# Nanobody recognition of a bacterial SCP2 domain-containing protein: side chains at an acidic, histidine-rich helical site

## The target and its site

The target is a bacterial SCP2 domain-containing protein, and the sequence used may be only one domain of it. SCP2-like domains are best known for binding lipids.

Target sequence: MASITHDLIEIAYKRFVEELPALEKLRLVARLELRGRGDVQVFRVSAPGPEISKGEPEDSRIEISVPRADFNDLADADLEHWHAAFEHGVVRVGGDPGVIRLLGGVIAKHEARTKLKKGR

The binder is a nanobody, numbered here sequentially along the chain, so these are not Kabat or IMGT numbers.

Starting nanobody: EVQLVESGGGLVQAGGSLRLSCAASGSDFSSSPVGWYRQAPGKQRVVVASIFTSGRIYYSNSVKGRFTISRDNAKNTVYLQMNSLKPEDTAVYYCWLRDKRRRSYWGQGTQVTVSS

The predicted pose of the binder on its target:
Amino acid sequence: MASITHDLIEIAYKRFVEELPALEKLRLVARLELRGRGDVQVFRVSAPGPEISKGEPEDSRIEISVPRADFNDLADADLEHWHAAFEHGVVRVGGDPGVIRLLGGVIAKHEARTKLKKGR
Amino acid sequence: EVQLVESGGGLVQAGGSLRLSCAASGSDFSSSPVGWYRQAPGKQRVVVASIFTSGRIYYSNSVKGRFTISRDNAKNTVYLQMNSLKPEDTAVYYCWLRDKRRRSYWGQGTQVTVSS
């Protein structure tokens, strides 16, 4: 039985991979932390797949922390909203510095490709 | 069944202001993410501003500090206050709403033209 949270994680993953196919080739394991009122839910999310399991992963290279209400809002939002959420401090990213830099590069290339520019 | 009707577009000189309105019907407005997108000629439709169910507000970098999104749940209406308008803001502006099933709905659009 898939939970609502499992469904939303799967939706978000598929949106990211659809827009940024290179991410699936990185074979990343992420620790996803959803912050609620007085509690935290932690998930292991791995590419490709995704494979999703509840609990603390020991093999994650990247950590993503988001308030649950904002995650529910963002799960099927376009990547521009995810990027804005990161810039606003709503989505926090940590872990291996090399992996974070790689993710930042992939997102920056996507934003440059889709940005609001006159004529170009 | 969801219907979105934009108004408030028009021609304005650079540096001027406009206020867009979007009346929504056929939805549970207060529970729905809402926003504004725009499409310049020959370009993809892109987000300008949005309000999500959490109350979180997002702006694109190109309009942050100049545009303000707001909503009035009693009137089922979302607004976009556009100040310090630039020719680059010229586009068709579309109201956006996402329902409980996460389906997106769009208005017919309202033209905003900013002359130098």

Most of the target's contact surface is helical, with Asp76, Asp78 and Val90 in loops. It has three kinds of neighborhood: an acidic group (Asp70, Asp73, Asp76), a small nonpolar patch (Leu74, Ala84, Ala85), and two histidines, His81 and His88, beside that patch. In the starting model, CDR2 covered the patch and reached Asp70 and Asp73, while two CDR3 arginines, Arg98 and Arg102, formed salt bridges with Asp76. The framework helped too, with Val47 against Glu80 and His81.

Every pose and every verdict below is a structure prediction model's reading of the interface, not a laboratory measurement.

## CDR2 over the helical patch

The first variant combined Ser54Tyr, Tyr58Phe and Arg102Ser. In the starting design, Ser54 sat against Ala69 and hydrogen-bonded to Asp70 and Asp73. Tyr58 covered Leu74, His81, Ala84 and Ala85. Arg102, in CDR3, touched Leu8, bridged to Asp76 and hydrogen-bonded to the backbone of Asn72. Together the edits were predicted to be strongly deleterious, so the starting design remained the running best. The model gave no trustworthy placement for the new side chains. Serine cannot replace arginine's positive charge beside Asp76, which may have contributed, but the three edits cannot be separated.

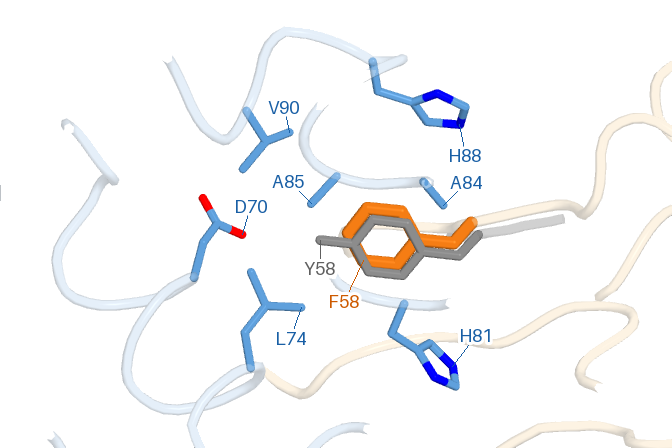
Close-up of Tyr58Phe, with the old side chain in gray, the new one in orange, and target residues Asp70, Leu74, His81, Ala84, Ala85, His88 and Val90 in blue. Only one of the repeated predictions is pictured each time, with dashes for its possible hydrogen bonds; the text goes by what most predictions agree on, which may be fewer bonds.

The next variant carried Arg56Ser, Tyr58Asp and Ser104Asp. Arg56 had packed on Asp70 and Val90 and formed a salt bridge with Asp70; Tyr58 was the same patch-covering tyrosine; Ser104 in CDR3 had no steady contact with the target. Computed binding went down sharply, and the running best was unchanged. No reliable new contacts can be described. A likely problem is charge: the set removed one positive side chain and added two negative ones near an acidic surface.

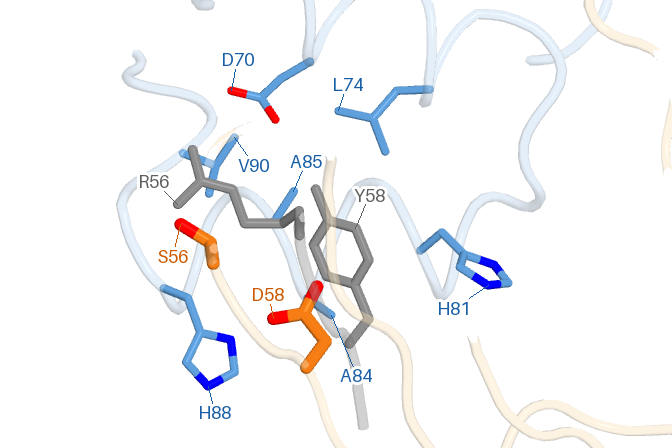
Close-up of Tyr58Asp and Arg56Ser beside target residues Asp70, Leu74, His81, Ala84, Ala85, His88 and Val90.

Thr53Ser was then tested alone. Thr53 made one notable contact, a hydrogen bond from its backbone to the target's Asp73. The edit was predicted to be neutral and was not carried forward. Ser53 kept the same backbone hydrogen bond, which plausibly explains the small effect, since the edit merely exchanged one small hydroxyl side chain for another.

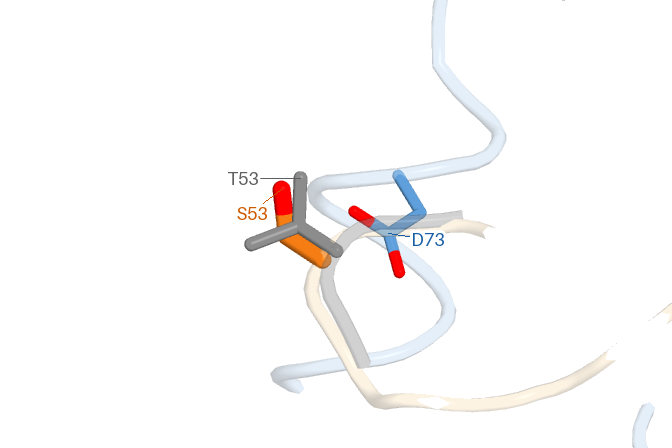
Close-up of Thr53Ser beside the target's Asp73.

Another variant joined Ser50Asp, Tyr58Arg and Arg102Lys. Ser50 had packed on His81 and hydrogen-bonded to it, while Tyr58 and Arg102 held their original contacts over the nonpolar patch and at Asp76. This combination was computed to be highly unfavorable, and the running best stood. The new side chains had no dependable pose. Arg58 would place a charge over a largely nonpolar patch, a plausible liability, although the result belongs to all three edits.

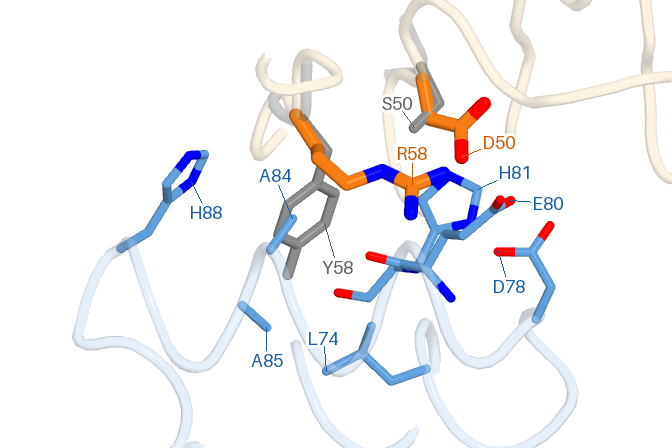
Close-up of Tyr58Arg and Ser50Asp, laid onto the earlier design's pose, with target residues Leu74, Asp78, Glu80, His81, Ala84, Ala85 and His88.

Ser54Lys, Ile57Pro and Tyr58Asp came next as a set. Ser54 was the residue hydrogen-bonded to Asp70 and Asp73, Ile57 made only marginal contact with His88, and Tyr58 covered the patch. The variant was predicted to be strongly deleterious and was set aside. The model could not place the replacements with confidence. Asp58 again put a negative charge where an aromatic ring had met leucine and alanines, a poor match in polarity, but its share of the loss is unknown.

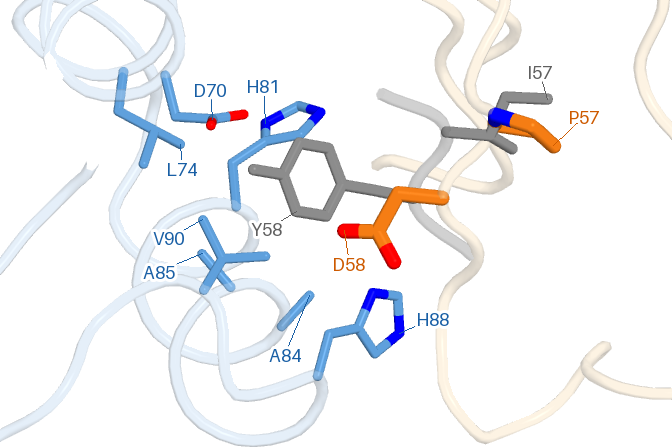
Close-up of Tyr58Asp and Ile57Pro, laid onto the earlier design's pose, with target residues Asp70, Leu74, His81, Ala84, Ala85, His88 and Val90.

Arg56Asn was a single edit to the residue that bridged to Asp70 and packed on Val90. Its predicted effect was neutral, so Arg56 stayed in the running best. Asn56 replaced the salt bridge with a hydrogen bond to Asp70. Phe52 also gained contact with Leu74, and Tyr58 gained a hydrogen bond to Asp70, while Tyr37 lost its hydrogen bond to Asp78 and Ser54 lost those to Asp73. The mixture of gains and losses is consistent with little net change.

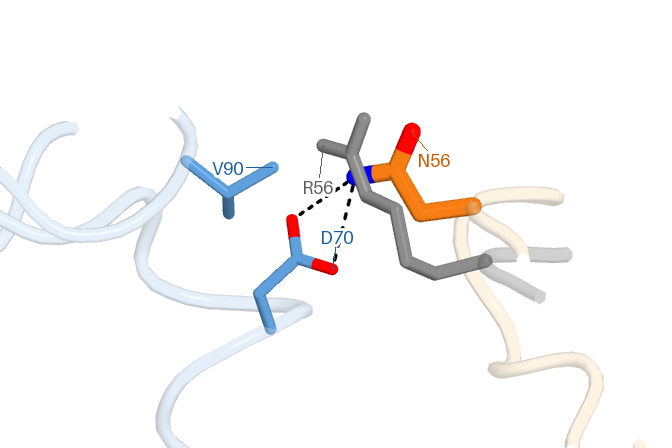
Close-up of Arg56Asn beside target residues Asp70 and Val90.

## The rim of the site

A variant with Ser31Leu, Thr53Leu and Ser104Asp altered CDR1, CDR2 and CDR3 at once. Neither Ser31 nor Ser104 had a steady target contact, and Thr53 contributed its backbone hydrogen bond to Asp73. Computed binding stayed about level, and nothing was carried forward. Leu31 and Asp104 still made no steady contact, and Leu53 had only a faint touch on Asp73. Elsewhere, Arg98 shifted its hydrogen bond from the backbone of Asp73 to that of Asp76, and Ser54 and Arg102 each lost a hydrogen bond. The edited positions lay mostly outside the main contacts, which may be why they mattered little together.

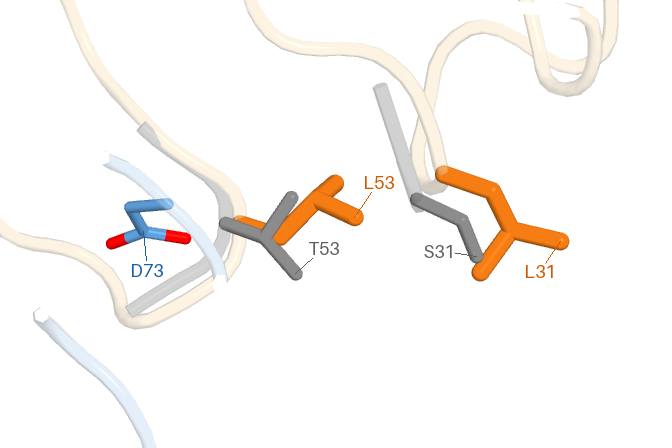
Close-up of Thr53Leu and Ser31Leu beside the target's Asp73.

## CDR3 and the target's acidic residues

Arg98Tyr tested one of the two CDR3 arginines alone. Arg98 packed on Asp76, formed a salt bridge with it, and hydrogen-bonded to the backbone of Asp73. The edit was predicted to be strongly deleterious, and Arg98 was retained. Tyr98 had no well-supported pose. Tyrosine is large and can hydrogen-bond, but it lacks the positive charge that paired with Asp76, and that is the likeliest reason.

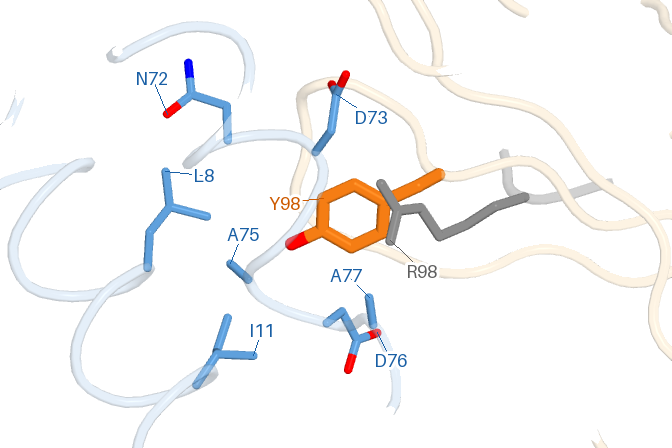
Close-up of Arg98Tyr beside target residues Leu8, Ile11, Asn72, Asp73, Ala75, Asp76 and Ala77.

Arg98His changed the same residue, with the same salt bridge and backbone hydrogen bond at stake. This edit, too, was computed to be far less favorable than the running best, which did not change. The model left the histidine's position unresolved. Histidine is mostly uncharged near neutral pH, so it would be a weak substitute for arginine opposite an aspartate.

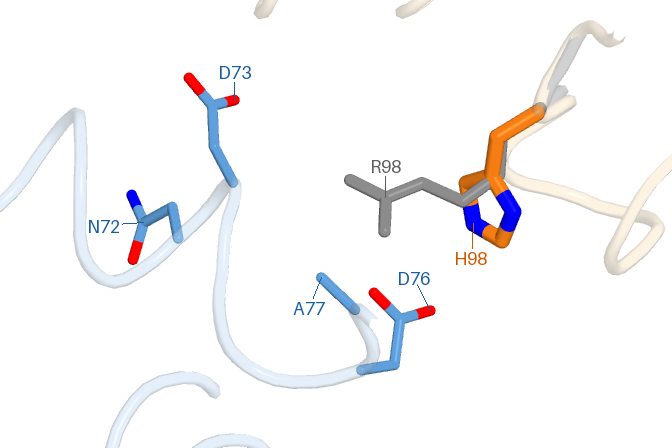
Close-up of Arg98His, laid onto the earlier design's pose, with target residues Asn72, Asp73, Asp76 and Ala77.

Arg102Val isolated the other arginine, which touched Leu8, bridged to Asp76 and hydrogen-bonded to the backbone of Asn72. Computed binding dropped by a large margin, and Arg102 stayed. Val102 had no confident placement. Valine might suit Leu8, but its side chain can neither form a salt bridge nor hydrogen-bond, which probably outweighed any nonpolar benefit.

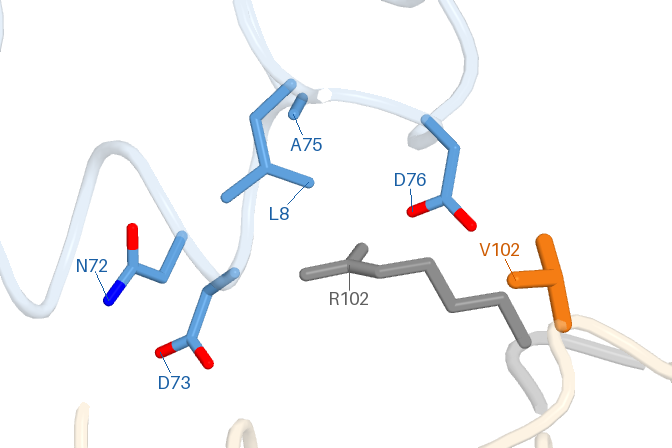
Close-up of Arg102Val, laid onto the earlier design's pose, with target residues Leu8, Asn72, Asp73, Ala75 and Asp76.

## CDR2 and residue 98

Thr53Ser returned in a variant with Ser54Val and Tyr58Met. Thr53 had its backbone bond to Asp73, Ser54 its hydrogen bonds to Asp70 and Asp73 and its contact with Ala69, and Tyr58 its place over Leu74, His81, Ala84 and Ala85. The set was predicted to be beneficial, and all three edits entered the running best. Ser53 now hydrogen-bonded to Asp73 through both backbone and side chain. Val54 kept only Ala69, and Met58 lay on Ala84, Ala85 and His88. Tyr37 also gained contact with His81. Methionine is nonpolar and flexible, a reasonable match for the alanines, but the gain cannot be assigned to any one edit.

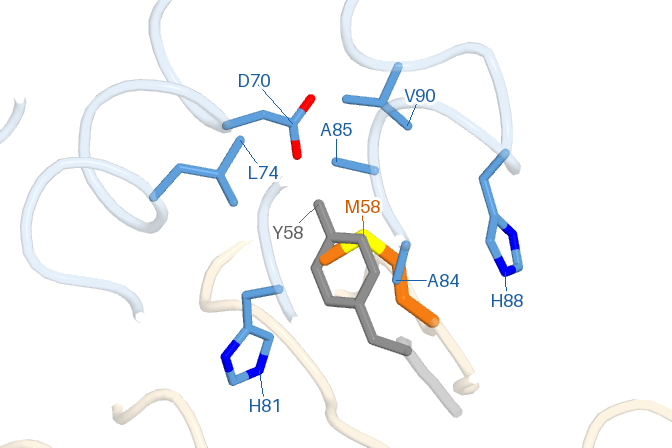
Close-up of Tyr58Met beside target residues Asp70, Leu74, His81, Ala84, Ala85, His88 and Val90.

Arg98Lys followed as a single edit. In the new running best, Arg98 formed salt bridges with both Asp73 and Asp76, packed on Asp73, and hydrogen-bonded to its backbone. Lysine was predicted to be beneficial here, and Lys98 was carried forward. It retained the salt bridge with Asp76 and the hydrogen bond to Asp73's backbone, but not the salt bridge with Asp73. Preserving the positive charge probably made the exchange tolerable; the contacts do not show why it was an improvement.

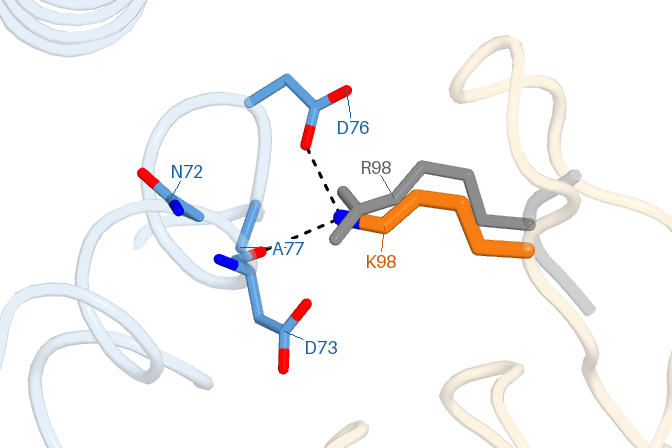
Close-up of Arg98Lys beside target residues Asn72, Asp73, Asp76 and Ala77.

Arg56Glu, Ile57Leu and Arg102His were then combined. Arg56 bridged to Asp70 and packed on Val90, Ile57 only grazed His88, and Arg102 bridged to Asp76 while hydrogen-bonding to Asn72's backbone. The variant was computed to be severely unfavorable, leaving the running best as it was. None of the new side chains was placed reliably. Glu56 would face Asp70 with like charge, a probable source of repulsion, though the variant does not isolate it.

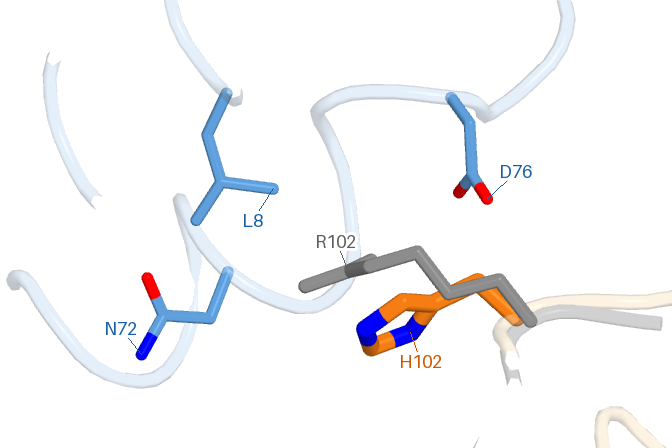
Close-up of Arg102His, laid onto the earlier design's pose, with target residues Leu8, Asn72 and Asp76.

## Positions 52 and 56 beside Asp70

Arg56Asn was revisited alone, this time on the updated running best. Arg56 still held its salt bridge with Asp70 and its contact with Val90. In this setting the edit was predicted to be strongly deleterious, and Arg56 remained. Asn56 did hydrogen-bond to Asp70, and Pro33, Val46 and Phe52 gained contacts with Asp73, Glu80 and Asp70, respectively. However, Tyr37 lost its hydrogen bond to Asp78, Ser50 lost its packing on His81, and Arg102 lost its salt bridge with Asp76. That last loss of charge pairing may matter most. The same edit had been neutral earlier, so its effect depended on the surrounding sequence.

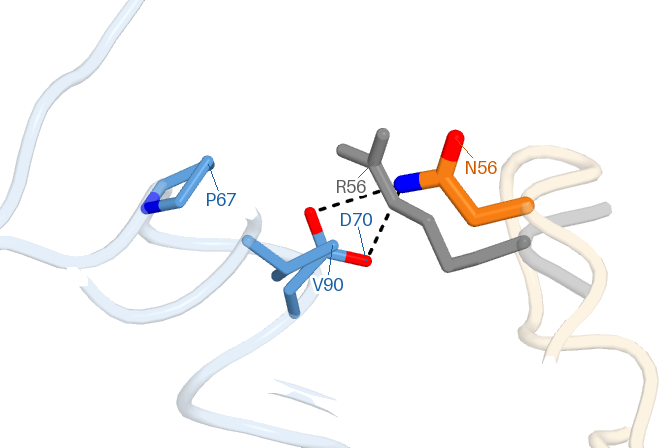
Close-up of Arg56Asn beside target residues Pro67, Asp70 and Val90.

Phe52Ile, Tyr59Arg and Lys98Tyr formed the next variant. Phe52 packed on Asp73, Leu74 and His81; Tyr59 hydrogen-bonded through its backbone to His88; Lys98 carried the salt bridge to Asp76. Together they were predicted to be deleterious by a wide margin, and none was kept. The model offered no secure pose for the replacements. Losing the charge at position 98 is a plausible contributor, as tyrosine there had also fared poorly alone.

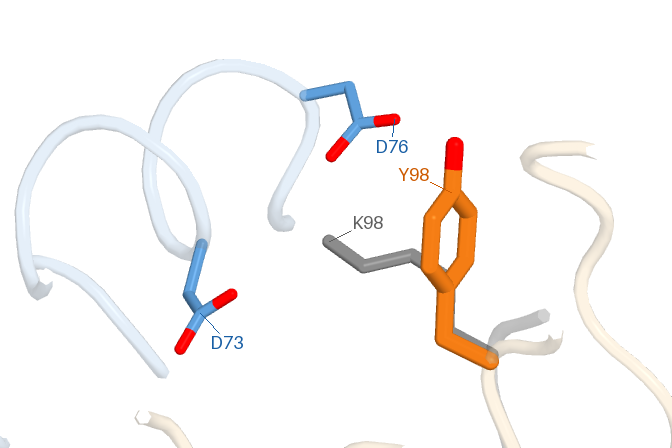
Close-up of Lys98Tyr, laid onto the earlier design's pose, with target residues Asp73 and Asp76.

Phe52Leu, Arg56Asn and Ser104Asp were also tried together. Phe52 covered Asp73, Leu74 and His81, Arg56 bridged to Asp70, and Ser104 had no steady contact. Computed binding went up, and all three edits joined the running best. Leu52 packed on Asp70, Asp73 and Leu74, while Asn56 hydrogen-bonded to Asp70 and kept Val90. Met58 gained His81 and Arg102 gained Leu8, although Tyr37 and Ser50 lost some contacts. Asp104 sat near Asp76, a like-charge pairing that should not help by itself. Leucine's nonpolar side chain suits Leu74, but the benefit belongs to the set.

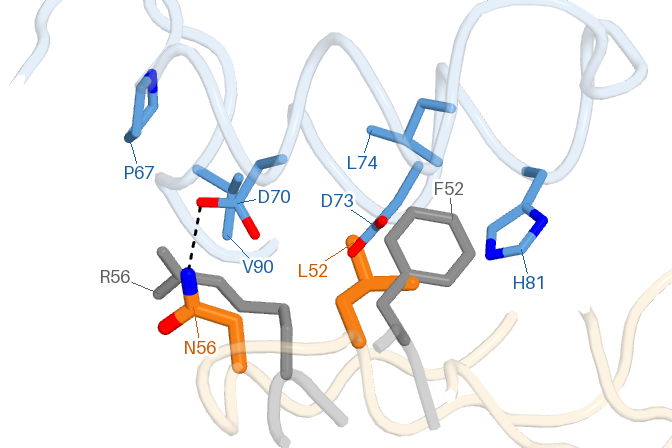
Close-up of Phe52Leu and Arg56Asn beside target residues Pro67, Asp70, Asp73, Leu74, His81 and Val90.

## The lysine contact and the CDR2 core

Lys98Asn tested the lysine that formed a salt bridge with Asp76. The single edit was predicted to be strongly deleterious, so Lys98 stayed. No trustworthy contacts were modelled for Asn98. Asparagine is polar but uncharged, and the missing positive charge is again the simplest explanation.

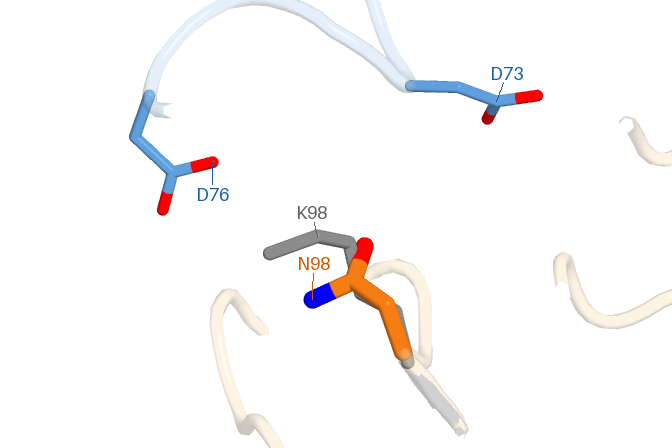
Close-up of Lys98Asn, laid onto the earlier design's pose, with target residues Asp73 and Asp76.

Leu52Phe, Asn56Arg and Met58Tyr restored three starting side chains at once. Leu52 touched Asp70, Asp73 and Leu74; Asn56 hydrogen-bonded to Asp70 and met Val90; Met58 packed on His81, Ala84, Ala85 and His88. The variant was computed to be much less favorable, and the running best kept its newer residues. The contacts looked respectable: Phe52 reached Asp73, Leu74, Ala77 and His81, Arg56 regained its salt bridge, and Tyr58 covered His81 and the alanines. Pro33 lost Asp73, and Tyr59 lost its backbone hydrogen bond to His88. These changes do not clearly account for so large a drop.

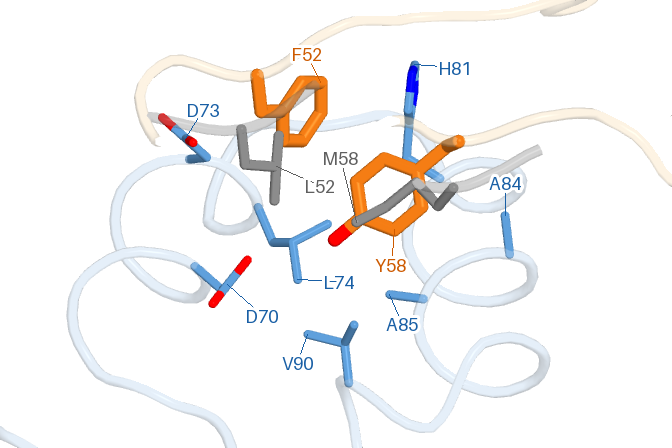
Close-up of Met58Tyr and Leu52Phe beside target residues Asp70, Asp73, Leu74, His81, Ala84, Ala85 and Val90.

Pro33Arg, Leu52Phe and Arg102Lys made up another variant. Pro33 in CDR1 packed on Asp73, Leu52 lay against Asp70, Asp73 and Leu74, and Arg102 joined Leu8, Asn72's backbone and Asp76. The combination was predicted to be strongly deleterious and was not adopted. Its side chains had no reliable placement. Because Lys102 kept the positive charge, charge loss cannot explain the result, and the responsible edit remains unidentified.

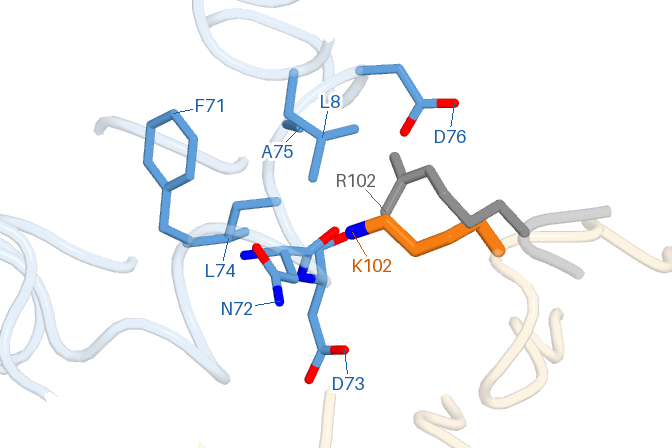
Close-up of Arg102Lys, laid onto the earlier design's pose, with target residues Leu8, Phe71, Asn72, Asp73, Leu74, Ala75 and Asp76.

## The assembled interface

The overall best was the running best that carried Phe52Leu, Thr53Ser, Ser54Val, Arg56Asn, Tyr58Met, Arg98Lys and Ser104Asp. It was predicted to bind far better than the starting design, with a confidently modelled interface.

Final nanobody: EVQLVESGGGLVQAGGSLRLSCAASGSDFSSSPVGWYRQAPGKQRVVVASILSVGNIMYSNSVKGRFTISRDNAKNTVYLQMNSLKPEDTAVYYCWLKDKRRRDYWGQGTQVTVSS

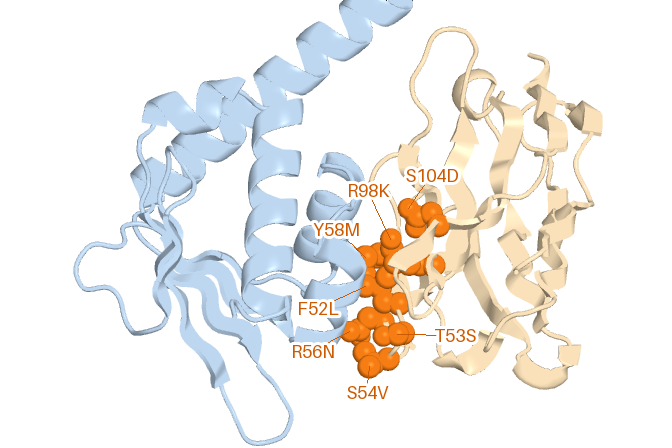
The whole final complex, with the target in pale blue, the binder in pale orange, and the side chains that differ from the start shown as orange spheres.

## What this target wants from a binder

The predictions favor a positive charge at binder position 98, opposite the target's Asp76. Arginine worked there and lysine was better, while tyrosine, histidine and asparagine each failed as single edits. Position 102 favors arginine, which reaches Leu8, Asn72's backbone and Asp76. Valine failed alone; serine, histidine and lysine appeared only in losing sets, so the case against them is less certain.

Over Leu74, Ala84 and Ala85, the predictions favor nonpolar side chains that fit the surroundings. Met58 and Leu52 were both present in the final design, but each arrived in a set. Aspartate and arginine at position 58 appeared only in unfavorable sets, so charge there is a reasonable thing to avoid, not a proven fault. Aromatic residues at 52 and 58 served the starting design, yet restoring them later, alongside Arg56, was costly.

At position 53, a small residue with its backbone near Asp73 is enough; serine alone was neutral. Position 54 accepted valine against Ala69 within a favorable set, even though serine's hydrogen bonds were lost. Position 56 needs the most caution: asparagine can hydrogen-bond to Asp70, but it was neutral, harmful or part of a gain depending on its neighbors. Glutamate there risks repulsion from Asp70.

Asp104 should not be copied as a favorable contact, since it lies near Asp76 and was never tested alone. The wider lesson is to match positive charge to the acidic residues, keep nonpolar side chains over the alanine-lined patch, and retest CDR2 edits whenever their neighbors change.